# Designing a minibinder against a Streptomyces Uma2 family endonuclease

The target is a Streptomyces endonuclease of the Uma2 family, which has a restriction endonuclease fold. The sequence used here may represent one domain of the protein.

Target sequence: MDASVAAAFDAFDAAAPEGWRVELIEGKIHVVPPANGEHEEIVSEVTGQVRDHRKDYGRYTGLGLHVPGASDTGKVIPDLVIAPKGSFADDQRYHDPAPVVLVGEVTSESTAANDRGPKLRGYARAGIPCYLLIDREAGTVIVYSEPSEDRYTRAAEIEISKTVALPEPLGFDLDTSRF

The starting design is a minibinder of 94 residues: MIEIEFPDGGTIEIEIDPDDFKKYSSKGSEKGLKEYLEYILKELKRVFKEAAKKGLFSSEKEIKQVEEFLDHFEDFLEEFKGVDSFEDFLKLFR

Predicted complex (target, then binder):
């Protein structure tokens, strides 16, 4: 990471008002205002379904991950992180993504391009087994899996309101009828 | 490069000048870091004003959100003036 960008990132991250997120994605600093209620209802529904099917997993919102970039390491705060309970029991803000089995993003107009491009590439580079993209602008849910280098080699796309299978280790069908 | 993204798809980008950072590095002090961060804030405000004049923001809500962030960052830097260590200062905001 360029030292000048790192200093700026740290300052923005520390200075951000409550609910704002500051991310570093492929060398660019993104300053993201708080999500609205509709966004949060979708996140809540997904966490609830994971809870119902796999109580052995933690469901994290607001948790930062170190995410590989093309030539640097980024810092991302996914809308949802799923990992075994206890994976992040410390006082750190950004974590090694190794225990993560799923990351989820709910798009907004301002974030959709990053969710479809740089973040997707970063999550694949990190080896995260599943990327759940709830693309509200497109009206679709996409489950990406089988990460290889900077891409996922498998994608299951459905219209919002249908069901979509989550790969192992989660291994259940996600119901998107309430999204 | 610093890119600010907003709910309506607007993006504000500023390029960090390596020569200005080198000035900070050669000073080797928190004063240099403060000057560097003040430069960043000044450039971000300038680019924000230009974007607003060009109609790149789709709503007054978005403009106010950016203004809120910039005001908060400015307040952060004002408080930094009274602290000797950037790392200790960051702990105040965690």
């Amino acid at each position: 990471m360029d030292a000048s960008v790192a200093a700026a990132f740290d300052a923005f991250d520390a200075a951000a008002p409550e609910g704002w997120r500051v991310e570093l994605i492929e060398g660019k600093i993104h300053v993201v205002p708080p999500a609205n209620g509709e966004h949060e209802e979708i996140v809540s529904e997904v966490t609830g379904q994971v809870r119902d099917h796999r109580k052995d997993y933690g469901r994290y919102t607001g948790l930062g991950l170190h995410v590989p970039g093309a030539s640097d390491t980024g810092k991302v705060i996914p809308d949802l992180v799923i990992a075994p309970k206890g994976s992040f029991a410390d006082d750190q803000r950004y974590h090694d993504p190794a225990p993560v089995v799923l990351v989820g993003e709910v798009t907004s107009e301002s974030t959709a391009a990053n969710d479809r491009g740089p973040k997707l590439r970063g999550y694949a580079r990190a080896g995260i087994p599943c990327y759940l993209l709830i693309d509200r602008e497109a009206g679709t849910v996409i489950v990406y899996s089988e990460p290889s280098e900077d891409r996922y080699t498998r994608a299951a796309e459905i219209e919002i309101s249908k069901t979509v299978a989550l790969p192992e280790p989660l291994g259940f069908d996600l119901d998107t009828s309430r999204f | 490069m610093i890119e600010i993204e907003f709910p309506d798809g607007g993006t504000i980008e500023i390029e960090i000048d390596p020569d200005d950072f080198k000035k900070y590095s050669s000073k080797g002090s928190e004063k240099g870091l403060k000057e560097y961060l003040e430069y960043i804030l000044k450039e971000l405000k300038r680019v924000f004003k230009e974007a607003a004049k060009k109609g790149l923001f789709s709503s007054e809500k978005e403009i106010k959100q950016v203004e809120e962030f910039l005001d908060h960052f400015e307040d952060f830097l004002e408080e930094f003036k009274g602290v000797d260590s950037f790392e200790d200062f960051l702990k105040l905001f965690r």

The site comprises the target's alanine-rich N-terminal helix, which includes F12, the following loop with P17 and W20, a strand from K28 to V32, and a patch around S110 and N114. The binder meets it with its first strand and its helices. All complexes described here are models, and every binding outcome is a prediction drawn from them rather than a measurement. Each round makes substitutions in the working design, the best binder so far, and is judged against it.

## The helical face and the strand edge

Round 1 combines L44K, Q65S and F86V, and predicted affinity decreases sharply. In the starting binder, L44 lies against target F12, Q65 against target W20 and P33, and F86 against target D10 and A11. The variant has no reliable pose. A charge beside an aromatic ring and smaller side chains elsewhere could all contribute.

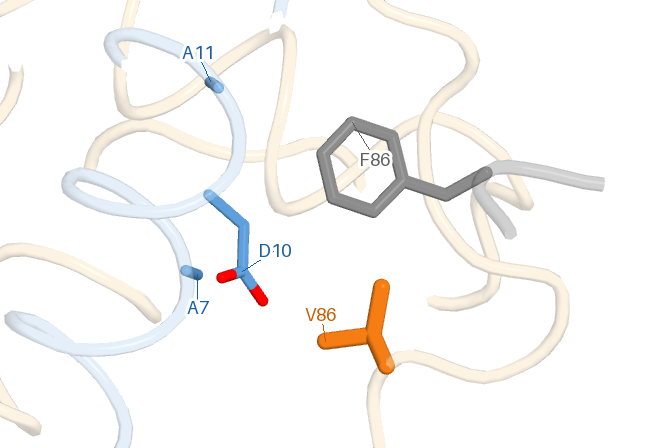
F86V near target A7, D10 and A11, with the variant laid onto the earlier pose, the old side chain in gray, the new one in orange and target residues in blue. The close-ups each come from a single predicted structure, whose polar contacts are dashed; a bond that most other predictions lack is treated as absent in the text.

In round 2, E5W, F6L, L37H and F76Y are predicted to destabilize the complex. On the binder's first strand, W5 gives up the glutamate's hydrogen bond to target N114, instead lying against target H30 and S110 and pairing backbones with target V31. L6 loses the backbone bond to target S110. H37 adds a hydrogen bond to the backbone of target A7 and Y76 keeps the old contacts, but the binder's fourth helix loses packing. No substitution can be singled out.

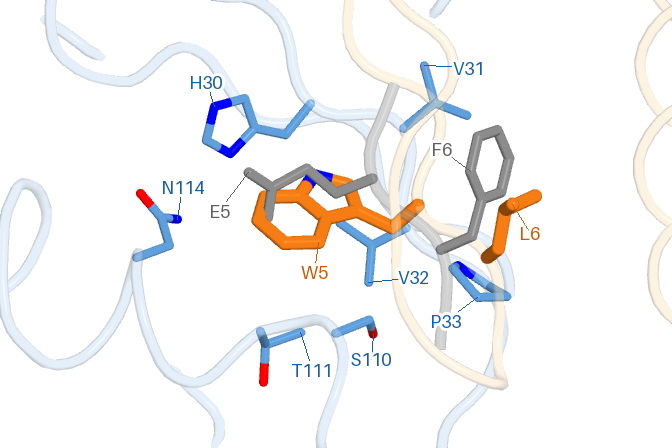
E5W and F6L beside target H30, V31, V32, P33, S110, T111 and N114.

Round 3 introduces D8S, E13N and H72A, and predicted affinity increases. Serine removes a binder carboxylate from the vicinity of target E109, plausibly relieving repulsion. In the third helix, A72 still touches target P17 as the histidine did, while N13 in the second strand loses a marginal contact with target K28. The gain belongs to the group, and all three enter the working design.

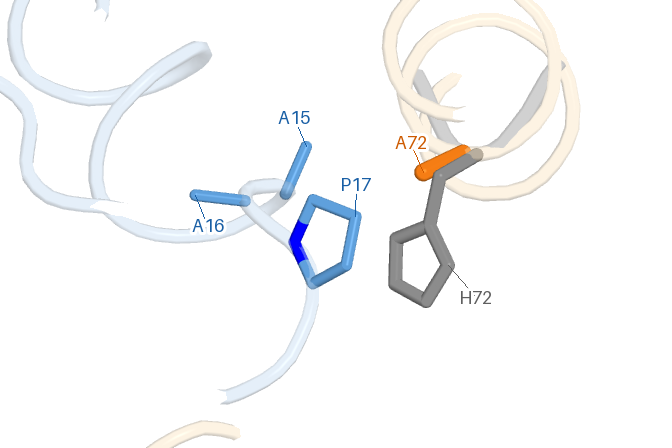
H72A beside target A15, A16 and P17.

With I4M, L33I and L37W in round 4, predicted affinity falls steeply. The binder's M4 only grazes target V31, on which isoleucine rested, and I33 loses a faint contact with target A7. W37 stays on target A11 and bonds to the backbone of target A7, but binder F86 and L90 come away from the target helix. The bulky indole may displace them, though it is not tested alone.

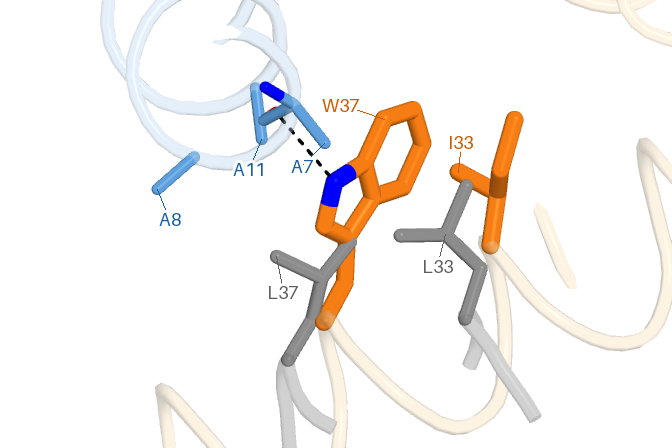
L37W and L33I beside target A7, A8 and A11.

Round 5 tests F6L alone and leaves predicted affinity essentially unchanged. Leucine keeps the backbone hydrogen bond to target S110, while binder positions 6 and 65 both lose contact with target W20. The ring appears dispensable here, but the working design retains F6.

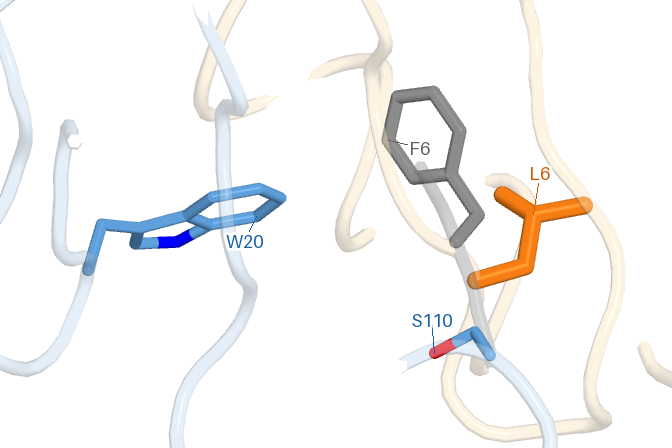
F6L with target W20 and S110.

Round 6 makes F6Y, E68Q and F76Y, with no appreciable effect on predicted affinity. Binder Y6 loses the bond to target S110 and the contact with target W20, and Q68 loosens from target P17. Y76 covers target A11, A14 and A15 just as phenylalanine does. Binder V83 gains packing on target D10 and A11 as F86 and L90 lose theirs, which may compensate. The substitutions are not kept.

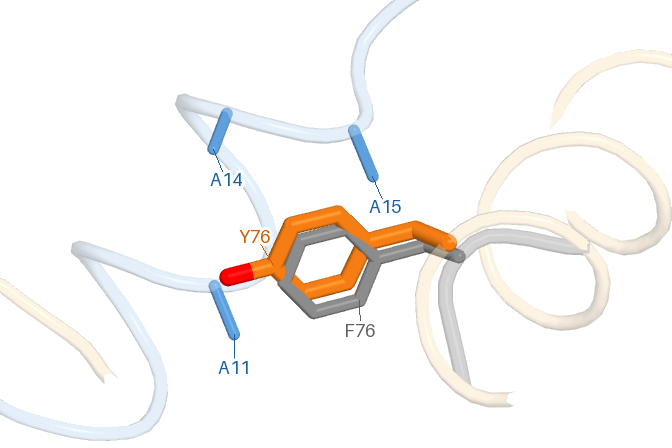
F76Y over target A11, A14 and A15.

## The surface around target F12 and its neighboring alanines

In round 7, F21L, L33G and F76L are predicted to destabilize the complex severely. Binder F21 ordinarily covers target A3 and S4, L33 brushes target A7, and F76 spans target A11, A14 and A15. No dependable pose remains to show what replaces these contacts. Glycine may weaken the second helix, and leucine offers less flat surface than a ring.

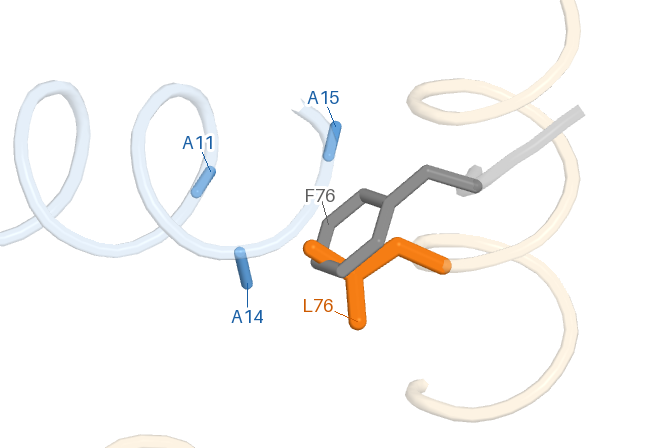
F76L beside target A11, A14 and A15.

Round 8 brings Y36W, A72V and F76D, and a large decrease in predicted affinity follows. The binder residues replaced touch target S4, target P17 and the target's alanine patch, respectively. The pose is again uncertain. Aspartate is a poor chemical match for alanine methyl groups, although the larger side chains at 36 and 72 may also interfere.

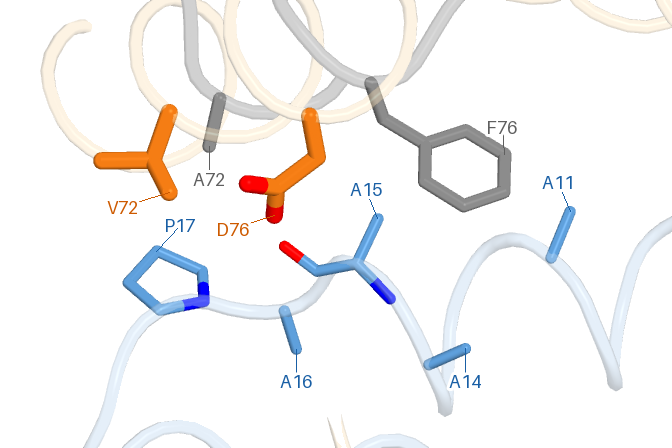
F76D and A72V beside target A11, A14, A15, A16 and P17.

F76V is the only substitution in round 9, and predicted affinity drops sharply. No well-defined pose survives, so this position matters in its own right. Valine is nonpolar, but it is short and less favorable in a helix. Because alanines project so little, the binder probably needs a broad side chain to cover them, consistent with the contacts tyrosine preserves.

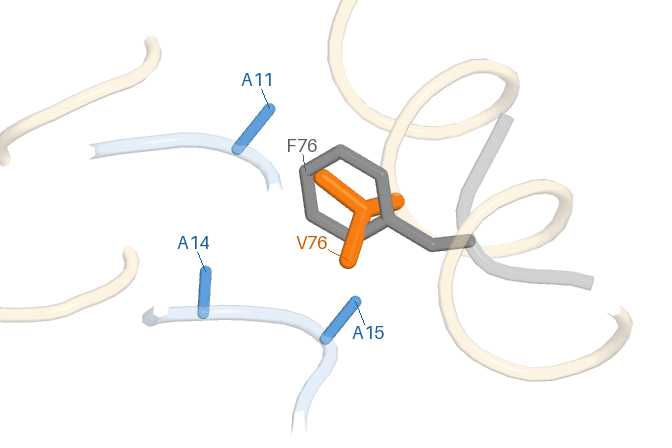
F76V beside target A11, A14 and A15.

Round 10 tests L44R, which is predicted to destabilize the complex greatly. The leucine in the binder's second helix rests on target F12, and with arginine the binder cannot be placed reliably. As with the lysine in round 1, the likely cost is a charge in a nonpolar environment.

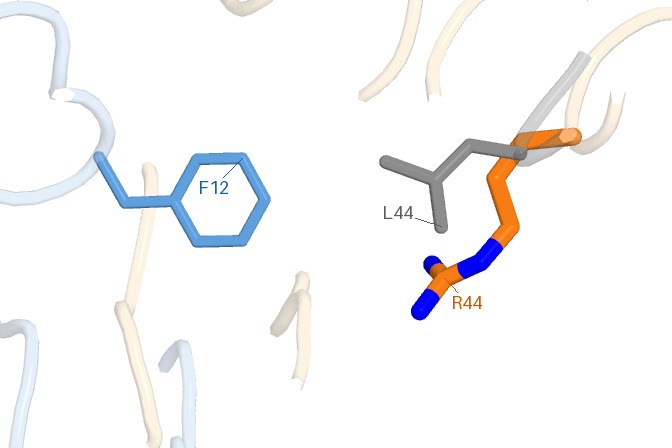
L44R beside target F12, with the variant laid onto the earlier pose.

Round 11 joins E5Y, L44I and F76V, and predicted affinity decreases markedly. Binder Y5 keeps the hydrogen bonds to target H30 and N114, adds packing on target H30, S110 and T111, and pairs backbones with target V31. I44 still meets target F12. V76, however, reaches only target A15, leaving A11 and A14. Given round 9, the valine is the likeliest cause, and the extra strand contacts do not make up the loss.

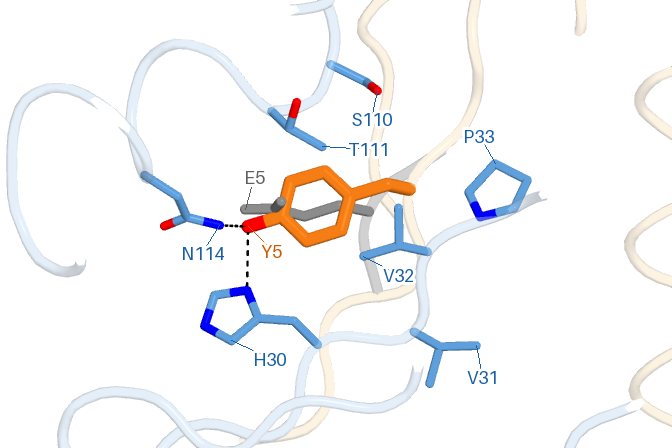
E5Y among target H30, V31, V32, P33, S110, T111 and N114.

With F69I in round 12, predicted affinity falls by a large margin. The phenylalanine, in the binder's third helix, sits in a pocket formed by target F12, A16, P17, W20 and V31. The isoleucine variant yields no trustworthy pose, suggesting that a shorter, branched side chain cannot fill this space.

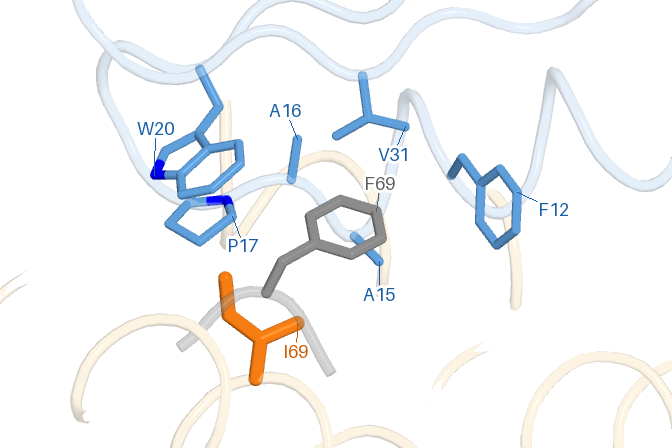
F69I among target F12, A15, A16, P17, W20 and V31, with the variant laid onto the earlier pose.

## The binder's strands and the adjoining helices

Round 13 makes G10F in the binder's second strand, and predicted affinity increases. Neither residue makes lasting contact with the target, but the first strand adjusts. Binder I4 gains target F12 and I29, and E5 forms a salt bridge with target K28. Meanwhile, binder I2 leaves target F12, and hydrogen bonds to target H30 and S110 disappear. These exchanges do not clearly explain the gain; phenylalanine may simply support the strand better than flexible glycine. G10F joins the working design.

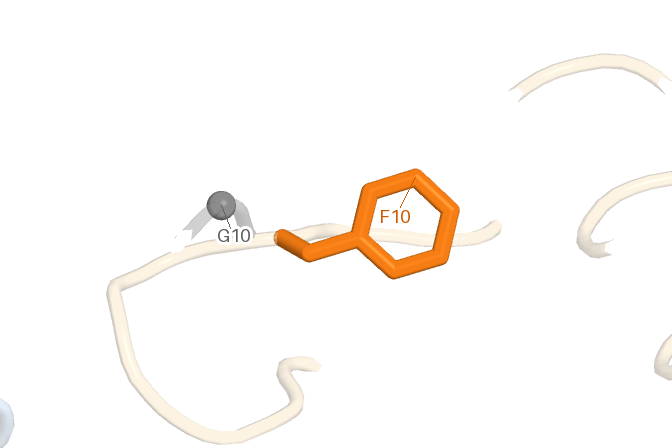
G10F, with no target residue close enough to be drawn.

In round 14, F69M is predicted to destabilize the complex substantially. Methionine keeps contact with target F12 and V31 but loses target A16, P17, W20 and V22, and binder I40 also leaves target F12. Together with round 12, this implies that the pocket needs the breadth of a ring as well as hydrophobicity.

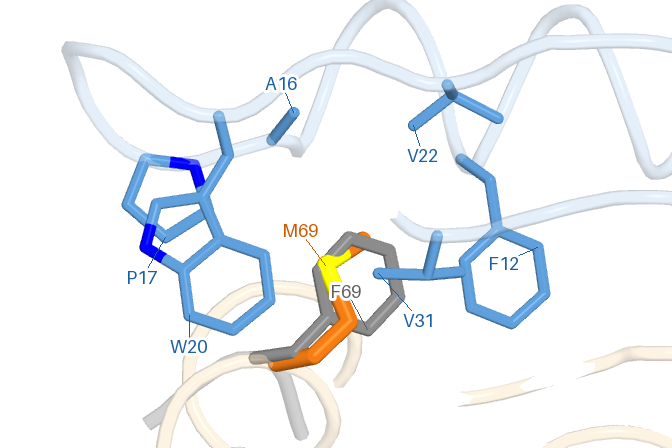
F69M among target F12, A16, P17, W20, V22 and V31.

Round 15 combines E3I, F6L, F21L and L90I, and predicted affinity increases. Binder I3, a residue well suited to strands, stays against target K28 and extends backbone pairing from target I29 to V31. L6 trades packing on target V31 for the backbone bond to target S110. L21 still covers target A3 and S4, and I90 settles onto target D10 and A14. Binder M1 and I2 also engage target I29, with I2 replacing I4 on target F12, while the salt bridge to target K28 is lost. Better strand pairing is a plausible explanation, but credit is shared, and all four are carried forward.

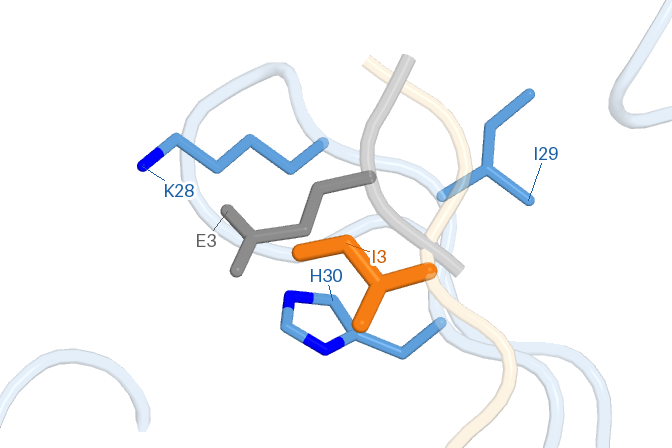
E3I beside target K28, I29 and H30, with the old binder laid onto the new pose.

For P18Y, Y36P and F73T in round 16, the decrease in predicted affinity is large. Binder P18 only skims target D2, whereas Y36 rests on target S4 and F73 on target A11 and F12. The variant's pose is unresolved. Proline may disrupt the second helix and threonine offers much less nonpolar surface, but their effects cannot be separated.

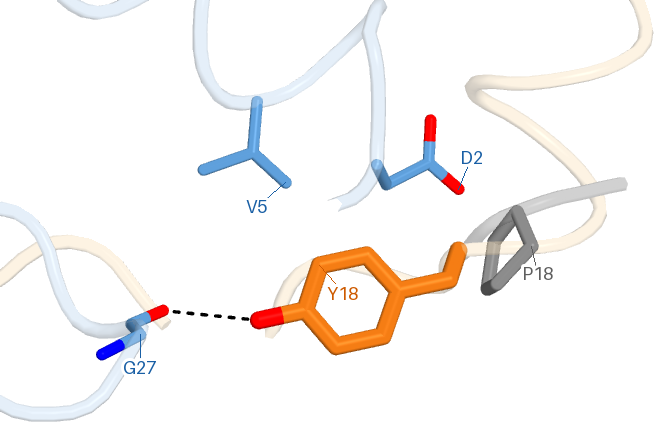
P18Y near target D2, V5 and G27.

Round 17 introduces I3M, L21G and I40W, and predicted affinity decreases. Binder M3 preserves the strand pairing and adds target H30, while W40 extends from target F12 to A8 and I29. G21 all but abandons target A3 and S4, and binder I16 leaves target V5. Losses at this end of the target helix, or crowding by tryptophan, may outweigh the added contacts.

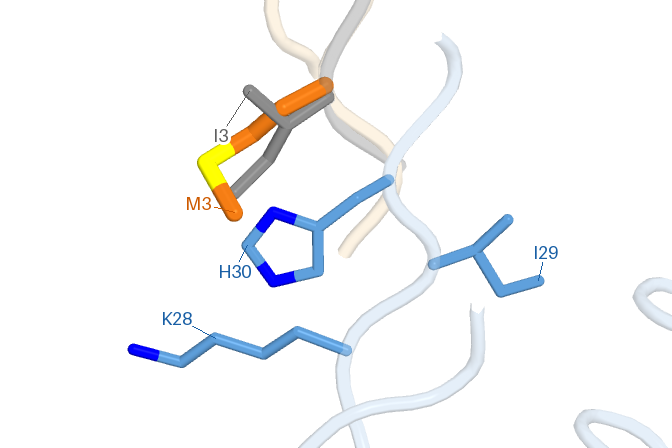
I3M beside target K28, I29 and H30.

In round 18, L37F, D71N and R94K leave predicted affinity about level. Binder F37 touches target A7 as well as A11, and position 71 remains out of contact. At the binder's C-terminus, K94 loses the salt bridge to target D13 but also the close like-charge approach to target R93, changes that may offset each other. The working design stays as it is.

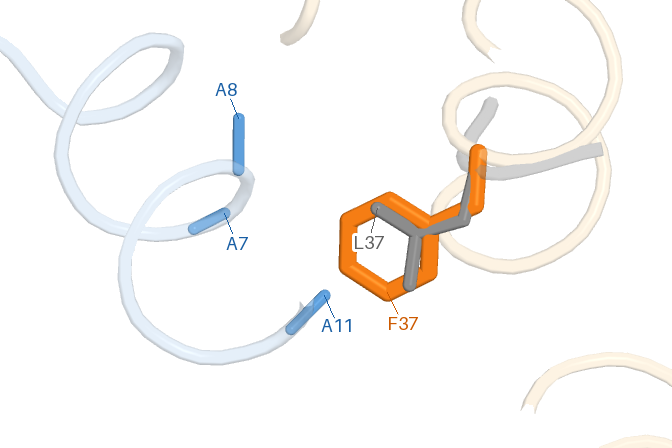
L37F beside target A7, A8 and A11.

## What the target wants from a binder

The best design is that of round 15, carrying E3I, F6L, D8S, G10F, E13N, F21L, H72A and L90I. Its modeled interface is confident, and its predicted affinity is far above that of the starting design.

Final sequence: MIIIELPSGFTINIEIDPDDLKKYSSKGSEKGLKEYLEYILKELKRVFKEAAKKGLFSSEKEIKQVEEFLDAFEDFLEEFKGVDSFEDFIKLFR

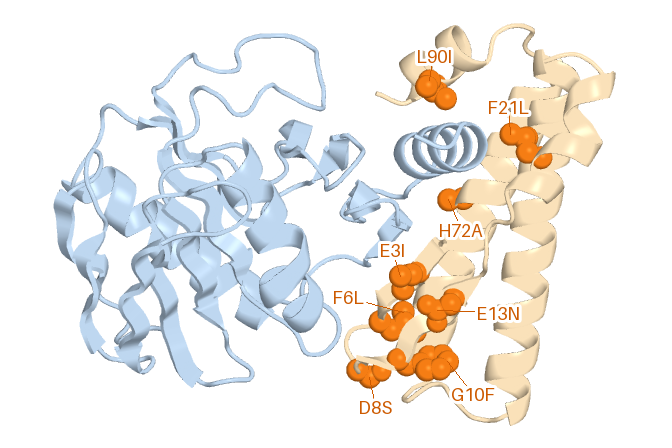
The whole final complex, with the target in pale blue, the binder in pale orange and side chains that differ from the start as orange spheres.

The predictions favor a nonpolar core built on three binder positions. Position 69 needs phenylalanine in the pocket between target F12 and W20. Position 76 needs a broad ring over target A11, A14 and A15, with tyrosine apparently tolerated. Position 44 needs an uncharged, nonpolar side chain such as leucine against target F12, which binder I2, I40 and F73 also contact.

Around this core, the models favor a first strand that pairs with target I29 and V31, and nonpolar residues at binder positions 21, 37, 86 and 90 along the target helix. Phenylalanine is preferred to glycine at binder position 10, even without target contact. On evidence from grouped substitutions only, isoleucine suits position 3, alanine suffices at 72, and a neutral residue at 8 suits the nearby target E109.

The clearest things to avoid are a positive charge at binder position 44, isoleucine or methionine at 69, and a small side chain at 76. Glycine or proline in the binder's helices and tryptophan at the interface also warrant caution, as they appear only in combinations with lower predicted affinity.